The binder in this study covers a surface made mostly of β-strands and their connecting loops on a DUF3168 domain-containing protein from Staphylococcus pseudintermedius. It is a 118-residue nanobody (VHH), with three recognition loops, CDR1 to CDR3, on a supporting framework.

Target sequence: MLSPQLQIYNYVFKKLQGYGASVIGVKDIKRTIPYPFYMVQRSQNTKSHETLDMYSGNISLMIHLYSLADDELKHDKYLRIADKIVSSPFNLDGYQVVTLSVDFKTLIDNTTNACLLHSVLTVEFKVY

Starting nanobody: EVQLVESGGGLVQPGGSLRLSCTASGMVSNILMMGWYRQAPGNQRELAATIFSSGLINYADSVKGRFTISRDKNTVYLQMNSLKPEDTAVYYCHLIRSVSRRDVGLYWGQGTQVTVSS

The predicted pose of the binder on its target:
């Protein structure tokens, strides 16, 4: 049985792939990927105690979205897609999961050869 | 074309420290992200730490407070303190850069072994 952290990561990664933007994963070797794209990063839970009948833990996930700055409307659509995916109920094998929060941050990145929108969704899940 | 060269791995006792470095050579402009992923035997490659051109930094929870990522131009560093046997893995440098105004490129280093044991 996979960890709840890996199950959440795999679910979100797979769901994001269904909407036309590329999704960067750890298996992508020597690829060129067009804008817009997602990158999913998990930030791990801390299990609290082994004395409880059922362990609870918080799991943090970050979804990055990069778009060309001229594509603001498309960027917003892909943000809303990501929000819907992480906010909708889904099932884990051997665990219950609830979305606690989704936090959005958008930055303009002018440091490269392209002016980019860079958004980060920080998602907190509770797992039982 | 872009090559990532890691260094700084080795054998260290629990509680010890190591500093990894990774230098990007070749066509090294327009870097969006540099970072470190790690892979223990029998496991999948997982995030350790990433630093973005925007200044954002993301750590795996398992290393927060013990690892510090920093970047100086084309070189990314990972300062690893209070090392535990669980940190034993091959550490891979990862880089994402804007190849054109429409595309990004993804690059991985060859990896450097970190072993934490008494």
């Amino acid at each position: 049985m996979l960890s709840p952290q890996l199950q959440i990561y795999n679910y979100v990664f797979k769901k994001l792939q269904g909407y036309g933007a590329s999704v960067i994963g750890v298996k992508d070797i020597k690829r060129t990927i067009p804008y817009p794209f997602y990158m999913v990063q998990r930030s791990q839970n801390t299990k609290s105690h082994e004395t409880l009948d059922m362990y609870s833990g918080n799991i943090s996930l970050m979804i990055h979205l990069y778009s060309l700055a001229d594509d603001e409307l498309k960027h917003d659509k892909y943000l809303r897609i990501a929000d819907k995916i992480v906010s909708s109920p889904f099932n884990l094998d051997g665990y219950q999961v609830v979305t606690l929060s989704v936090d959005f941050k958008t930055l303009i990145d002018n440091t490269t050869n392209a002016c980019l929108l860079h958004s980060v969704l920080t998602v907190e899940f509770k797992v039982y | 074309e872009v090559q990532l060269v890691e260094s700084g791995g080795g054998l260290v006792q629990p509680g010890g420290s190591l500093r990894l470095s990774c230098t990007a050579s070749g066509m090294v402009s327009n870097i969006l992200m540099m970072g470190w992923y790690r892979q223990a035997p029998g496991n999948q490659r997982e995030l350790a730490a990433t630093i973005f051109s925007s200044g954002l930094i993301n750590y795996a929870d398992s290393v927060k407070g013990r690892f510090t990522i920093s970047r100086d131009k084309n070189t990314v560093y990972l300062q690893m303190n209070s090392l535990k046997p669980e940190d034993t893995a091959v550490y891979y440098c990862h880089l994402i850069r804007s190849v054109s105004r429409r595309d990004v490129g993804l690059y991985w280093g060859q990896g450097t072994q970190v072993t934490v044991s008494s």

All structures and binding changes here are predictions from a computer model, not measurements. Each trial alters the incumbent, the best design so far. Substitutions are always in the nanobody, and numbering runs sequentially along each chain rather than following an antibody scheme.

## Trial 1: Position 106

Q: In CDR3, Leu106 rests against the target's Ile24 and Asp28 and forms a backbone hydrogen bond with its Arg31. What does Leu106Tyr do?

A: Predicted binding is weaker, so the starting design stays. Tyrosine keeps both packing partners but loses the hydrogen bond, suggesting that the larger ring displaces the backbone.

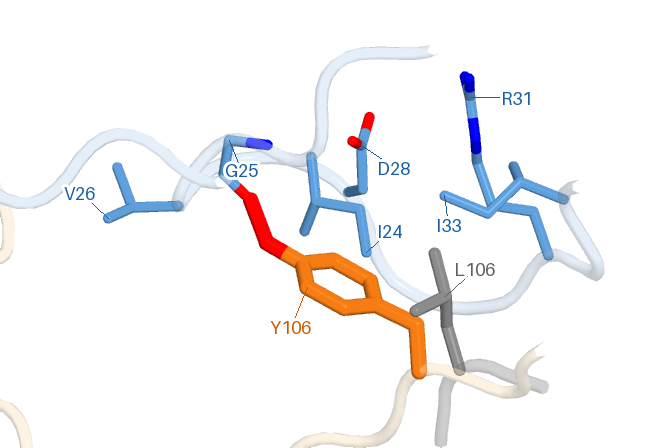
Leu106Tyr near target Ile24, Asp28 and Arg31, with the old side chain gray, the new one orange and target residues blue. These views use one predicted model apiece and draw its polar contacts as dashes; the text follows the consensus of the predictions, so the two can differ.

## Trial 2: Positions 103 and 105

Q: Also in CDR3, Asp103 contacts target Thr32, while Gly105 grazes target Arg31. How does Asp103Tyr/Gly105Glu fare?

A: Predicted affinity increases, and this becomes the incumbent. Tyr103 covers target Pro34 as well as Thr32, Glu105 makes only light contact, and framework Leu47 gains a backbone bond to target Arg42. A ring against proline is plausibly favorable, though neither substitution is tested alone.

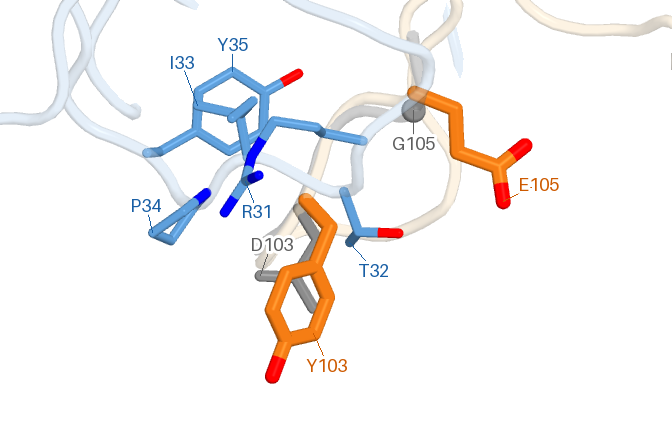
Asp103Tyr/Gly105Glu beside target Arg31, Thr32 and Pro34.

## Trial 3: Position 106 again

Q: Leu106 now lies against target Ile24 and Ile33, still bonded to the Arg31 backbone. What does Leu106Tyr do in this setting?

A: Predicted binding is essentially unchanged, and leucine stays. This time tyrosine preserves the Arg31 bond, which may be why it is tolerated. It adds hydrogen bonds to target Asp28 and Lys30, but leaves Ile24.

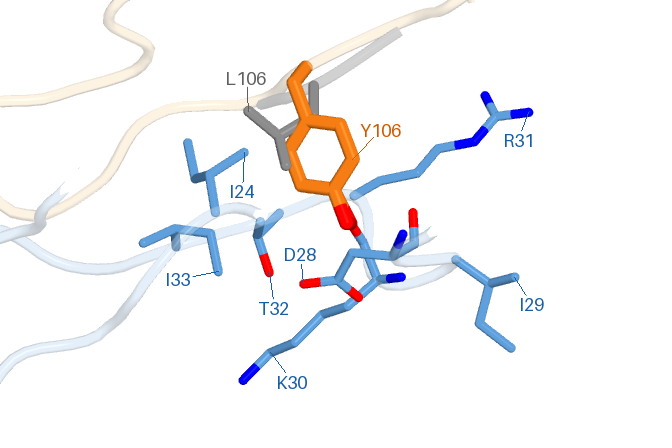
Leu106Tyr among target Ile24, Asp28, Lys30, Arg31 and Ile33.

## Trial 4: Positions 100 to 102

Q: In CDR3, Ser100 brushes the target, Arg101 forms a salt bridge with target Asp70, and Arg102 pairs its backbone with target Tyr35. What follows from Ser100Arg/Arg101Phe/Arg102Ile?

A: Predicted affinity decreases sharply, and the variant is dropped. Phe101 meets target Asn113 and Ala114, but the salt bridge, the Tyr35 pairing and a bond from nanobody Ser98 to Asn113 all disappear. The loop probably sits differently, with no single substitution clearly responsible.

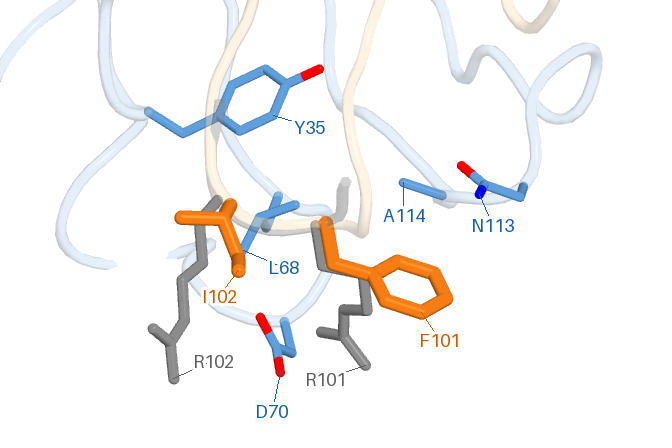
Arg101Phe/Arg102Ile near target Tyr35, Asp70, Asn113 and Ala114.

## Trial 5: Positions 54 and 101

Q: Ser54 in CDR2 touches target Asp109 and bonds to it through the backbone, while Arg101 bridges to target Asp70. What about Ser54Lys/Arg101Ser?

A: The incumbent stays, with predicted binding about level. Lys54 lies against target Asp109 and Thr111 without forming a salt bridge, and Ser101 gives up the one to Asp70. That bridge appears dispensable, unless the lysine compensates.

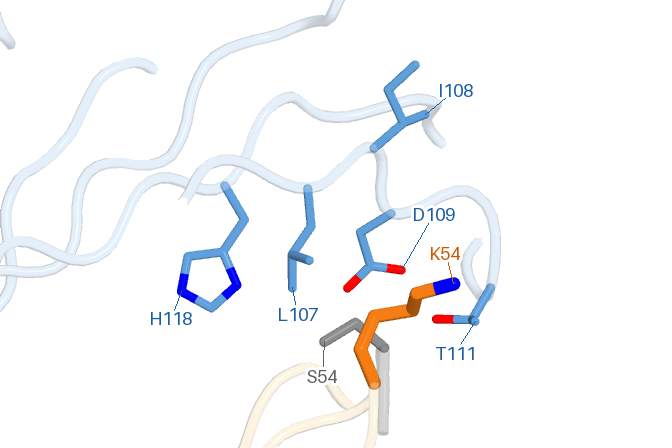
Ser54Lys beside target Leu107, Asp109 and Thr111.

## Trial 6: Position 31

Q: Ile31 in CDR1 only skims target Thr112. Does Ile31Leu matter?

A: Predicted affinity holds steady, and isoleucine is kept. Leucine makes the same faint contact, as one might expect for a similar side chain at the interface's edge.

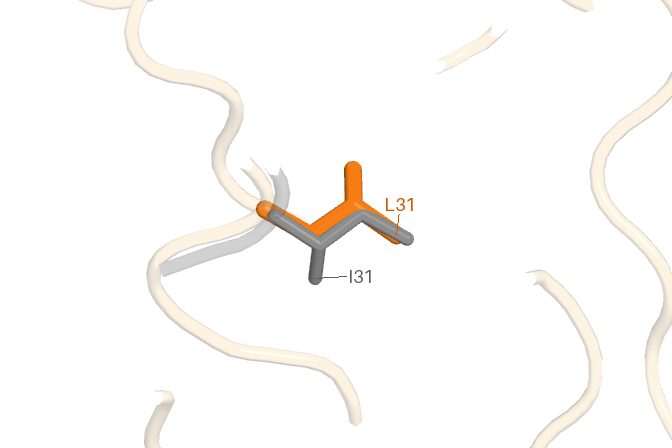
Ile31Leu, with no target residue close enough to be drawn.

## Trial 7: Position 54

Q: Ser54 sits against target Asp109, held by a backbone hydrogen bond. What happens with Ser54Asp?

A: Predicted binding is stronger, and Asp54 is carried forward. It hydrogen-bonds to target His118 and contacts Leu107 and Asp109. These gains apparently outweigh the lost backbone bond and the repulsion expected between neighboring aspartates.

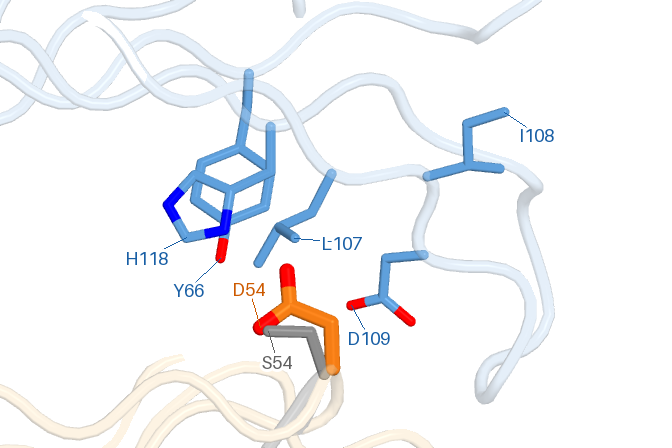
Ser54Asp among target Leu107, Asp109 and His118.

## Trial 8: Positions 52, 102 and 104

Q: Phe52 in CDR2 covers target Met39, His64 and His118. Arg102 pairs with the target backbone at Tyr35, and Val104 does so at Ile33 while nestling against Ile33, Tyr35 and Phe37. How does Phe52Leu/Arg102Val/Val104Leu perform?

A: Predicted binding is far weaker, so the incumbent stands. The model cannot place this variant reliably, leaving its contacts unknown. Disturbing two nonpolar anchors at once may be the cause.

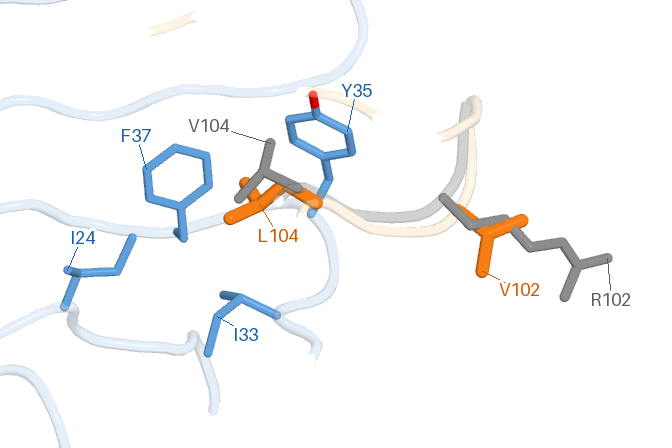
Arg102Val/Val104Leu with target Ile33, Tyr35 and Phe37.

## Trial 9: Positions 33, 58 and 106

Q: Met33 in CDR1 scarcely reaches target Met39. Asn58 in CDR2 bonds to target Gln41 and His64 and touches Met62, while Leu106 contacts target Ile24, Ile33 and Arg31. What comes of Met33Leu/Asn58Val/Leu106Val?

A: Predicted affinity increases, and all three enter the incumbent. Leu33 settles onto Met39, Val58 keeps Met62 but sheds both hydrogen bonds, and Val106 retains Ile24 and the Arg31 backbone bond. Nonpolar side chains may suit these methionines, although the contributions cannot be separated.

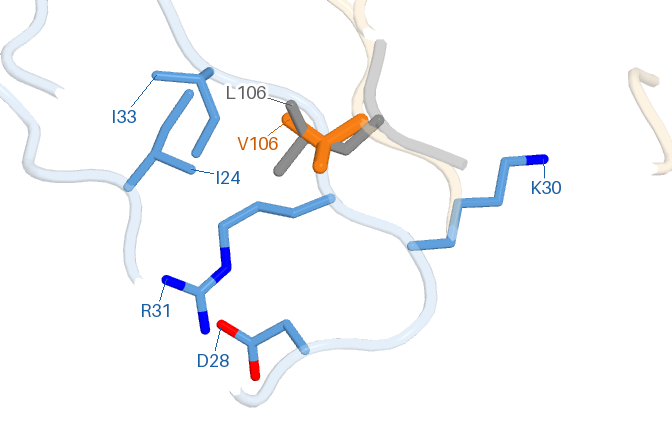
Leu106Val near target Ile24, Arg31 and Ile33.

## Trial 10: Valine 106

Q: Val106 touches target Ile24 and pairs with the Arg31 backbone. What is the effect of Val106Glu?

A: There is no appreciable change in predicted binding, so valine remains. Glutamate loses Ile24 but keeps the pairing, while nanobody Glu1 gains a salt bridge to target Lys30. The backbone seems to matter more here than the side chain.

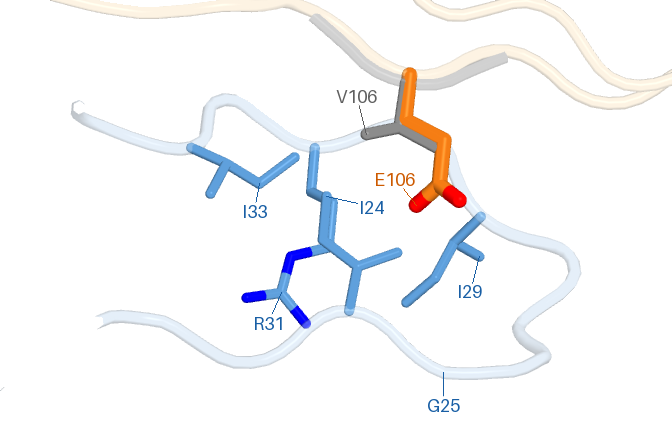
Val106Glu beside target Ile24 and Arg31.

## Trial 11: Position 32

Q: Leu32 in CDR1 leans on target Thr112 and Leu116. What does Leu32Arg bring?

A: Predicted affinity decreases, and leucine is retained. Arginine adds a salt bridge to target Asp109 and a hydrogen bond to Thr112, but nanobody Ser98 and Val99 lose their bonds to target Asn113. Accommodating the long side chain probably disturbs CDR3.

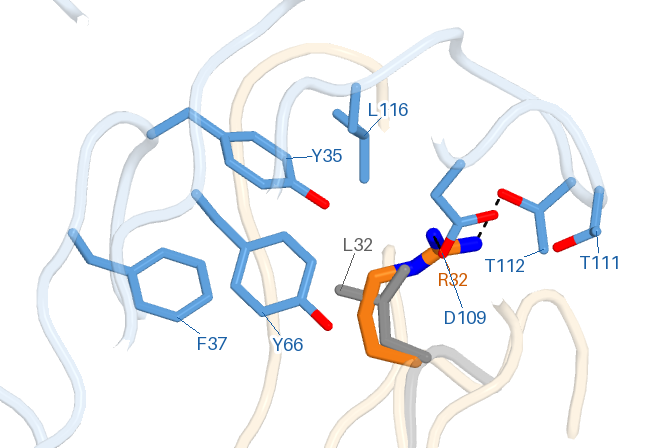
Leu32Arg among target Asp109, Thr112 and Leu116.

## Trial 12: Position 33

Q: Leu33 rests on target Met39. How does Leu33Arg compare?

A: Leucine stays, because predicted binding is weaker. Arginine still reaches Met39 but finds no salt bridge, and nanobody Thr50 loses its bond to target Gln41. An unpaired charge against methionine is probably costly.

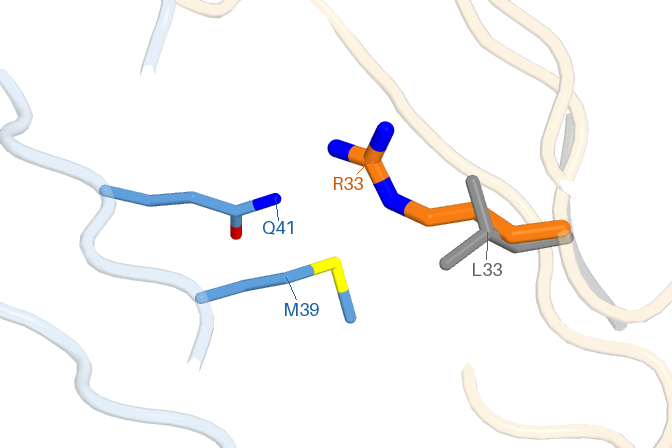
Leu33Arg next to target Met39 and Gln41.

## Trial 13: Positions 101 to 103

Q: Arg101 contacts target Leu68 and Asp70, Arg102 pairs with the target's Tyr35 backbone, and Tyr103 lies on its Thr32. What results from Arg101Ser/Arg102Lys/Tyr103His?

A: Predicted affinity is about the same, and the incumbent is kept. Lys102 preserves the pairing and His103 the Thr32 contact. Ser101 again forfeits the Asp70 salt bridge, further evidence that it contributes little.

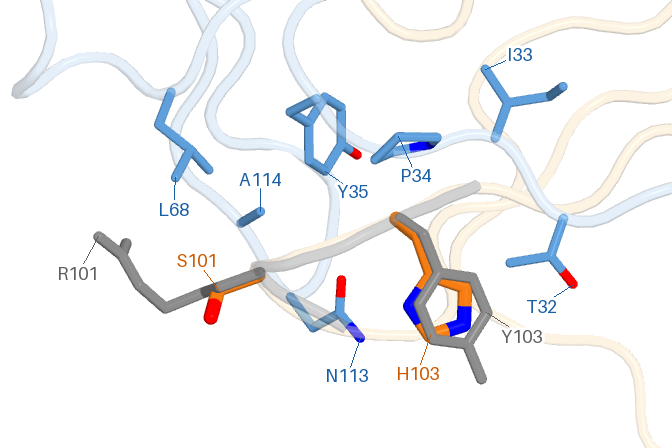
Arg101Ser/Tyr103His near target Thr32, Tyr35 and Leu68.

## Trial 14: Positions 52 and 53

Q: Phe52 spans target Met39, His64 and His118, and its neighbor Ser53 hydrogen-bonds to target Asp109 and Thr111. What does Phe52Arg/Ser53Arg do?

A: A large decrease in predicted affinity rules it out. Arg52 bonds to His64 and Arg53 forms a salt bridge with Asp109, but the Met39 contact goes, as does nanobody Asp54's bond to His118. Two long, charged side chains likely crowd this patch.

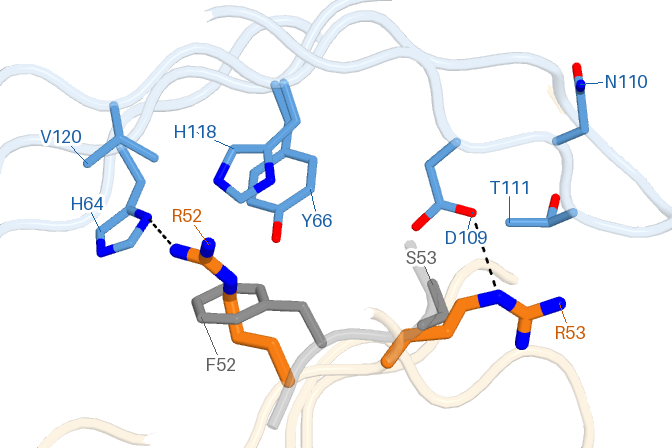
Phe52Arg/Ser53Arg facing target His64, Asp109, Thr111 and His118.

## Trial 15: Positions 54 and 104

Q: Asp54 bonds to target His118, and Val104 fits against target Ile33, Tyr35 and Phe37. How does Asp54Gln/Val104Tyr fare?

A: Predicted binding is much weaker, and neither is adopted. Gln54 keeps the His118 bond. Tyr104 also reaches target Ile24 and Pro34, yet nanobody Val106 and Ser98 lose backbone bonds to target Arg31 and Asn113. The ring may wedge CDR3 out of place, though glutamine could share the blame.

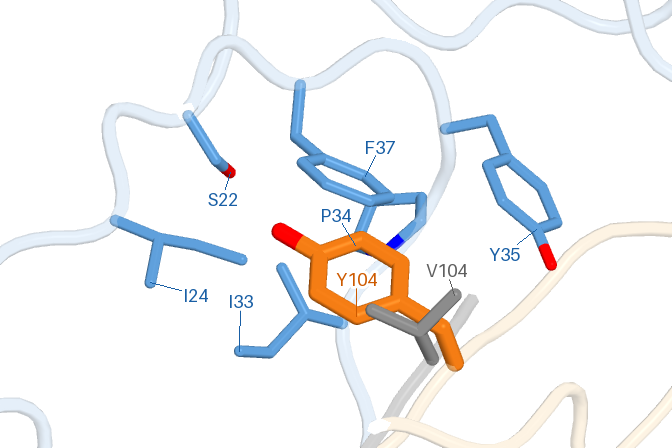
Val104Tyr among target Ile24, Ile33, Pro34, Tyr35 and Phe37.

## Trial 16: Positions 54, 98 and 102

Q: Asp54 bonds to target His118, Ser98 in CDR3 to target Tyr35 and Asn113, and Arg102 to the Tyr35 backbone. What about Asp54Asn/Ser98Ile/Arg102Ser?

A: The incumbent holds, as predicted affinity decreases. Ser102 keeps its backbone bond, but Asn54 loses its hold on His118. Ile98 trades hydrogen bonds for packing against target Thr112, Ala114 and Leu116. The lost polar contacts are the likeliest explanation.

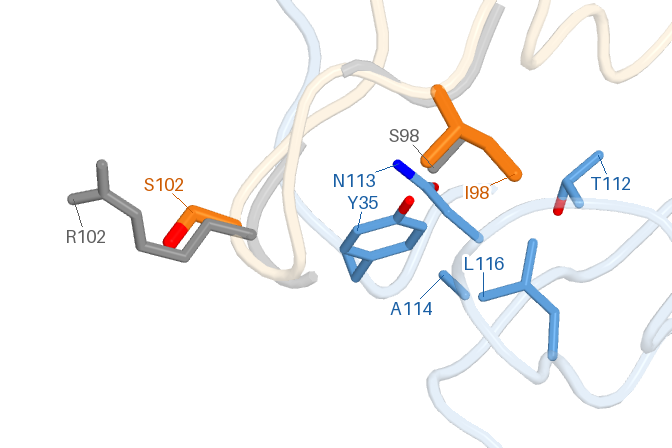
Ser98Ile/Arg102Ser near target Tyr35, Asn113 and Leu116.

## Trial 17: Positions 52, 53 and 96

Q: Phe52 covers target Met39, His64 and His118, Ser53 bonds to target Asp109 and Thr111, and Ile96 in CDR3 grazes target Ile24 and Met39. What follows from Phe52Trp/Ser53Gly/Ile96Val?

A: Predicted binding is weaker, and the variant is set aside. Trp52 adds target Tyr66 and Val96 remains peripheral, but Gly53 loses both hydrogen bonds and nanobody Ser98 loses one to target Asn113. The missing serine hydroxyl is a plausible cause, though not isolated.

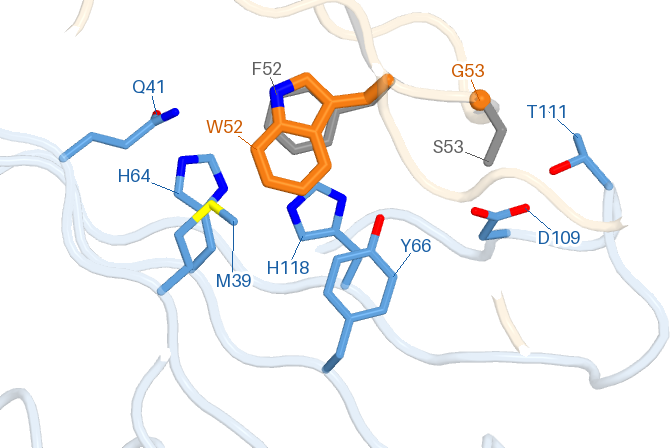
Phe52Trp/Ser53Gly among target Met39, His64, Tyr66, Asp109 and Thr111.

## What this target wants

The best design comes from trial 9 and carries Met33Leu/Ser54Asp/Asn58Val/Asp103Tyr/Gly105Glu/Leu106Val. Its predicted binding is far stronger than the starting nanobody's, and its interface is confidently modelled.

Final nanobody: EVQLVESGGGLVQPGGSLRLSCTASGMVSNILLMGWYRQAPGNQRELAATIFSDGLIVYADSVKGRFTISRDKNTVYLQMNSLKPEDTAVYYCHLIRSVSRRYVEVYWGQGTQVTVSS

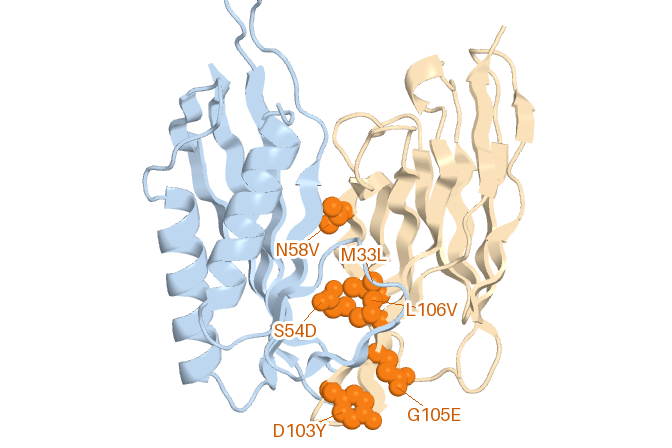
The whole final complex, with the target pale blue, the nanobody pale orange and side chains that differ from the start as orange spheres.

The predictions favor a CDR3 whose backbone pairs with target Arg31, Ile33 and Tyr35, with a compact Val104 against target Phe37 and a small polar Ser98 bonding to target Asn113. Nanobody positions 101 and 106 tolerate varied side chains when that pairing survives, and a ring at 103 accompanies a gain.

Across the target's strands, they favor nonpolar Leu32, Leu33 and Val58 and aromatic Phe52 on the nanobody, against target Leu116, Met39, Met62 and His64. Beside these, short polar side chains fit: Ser53 for target Asp109 and Thr111, and Asp54 for target His118. Among the gains, only Ser54Asp is isolated.

They disfavor arginine at nanobody positions 32 and 33 or at 52 and 53 together, and probably extra bulk at 104. A new salt bridge or broader packing does not appear to repay the loss of the hydrogen bonds that seat the loops.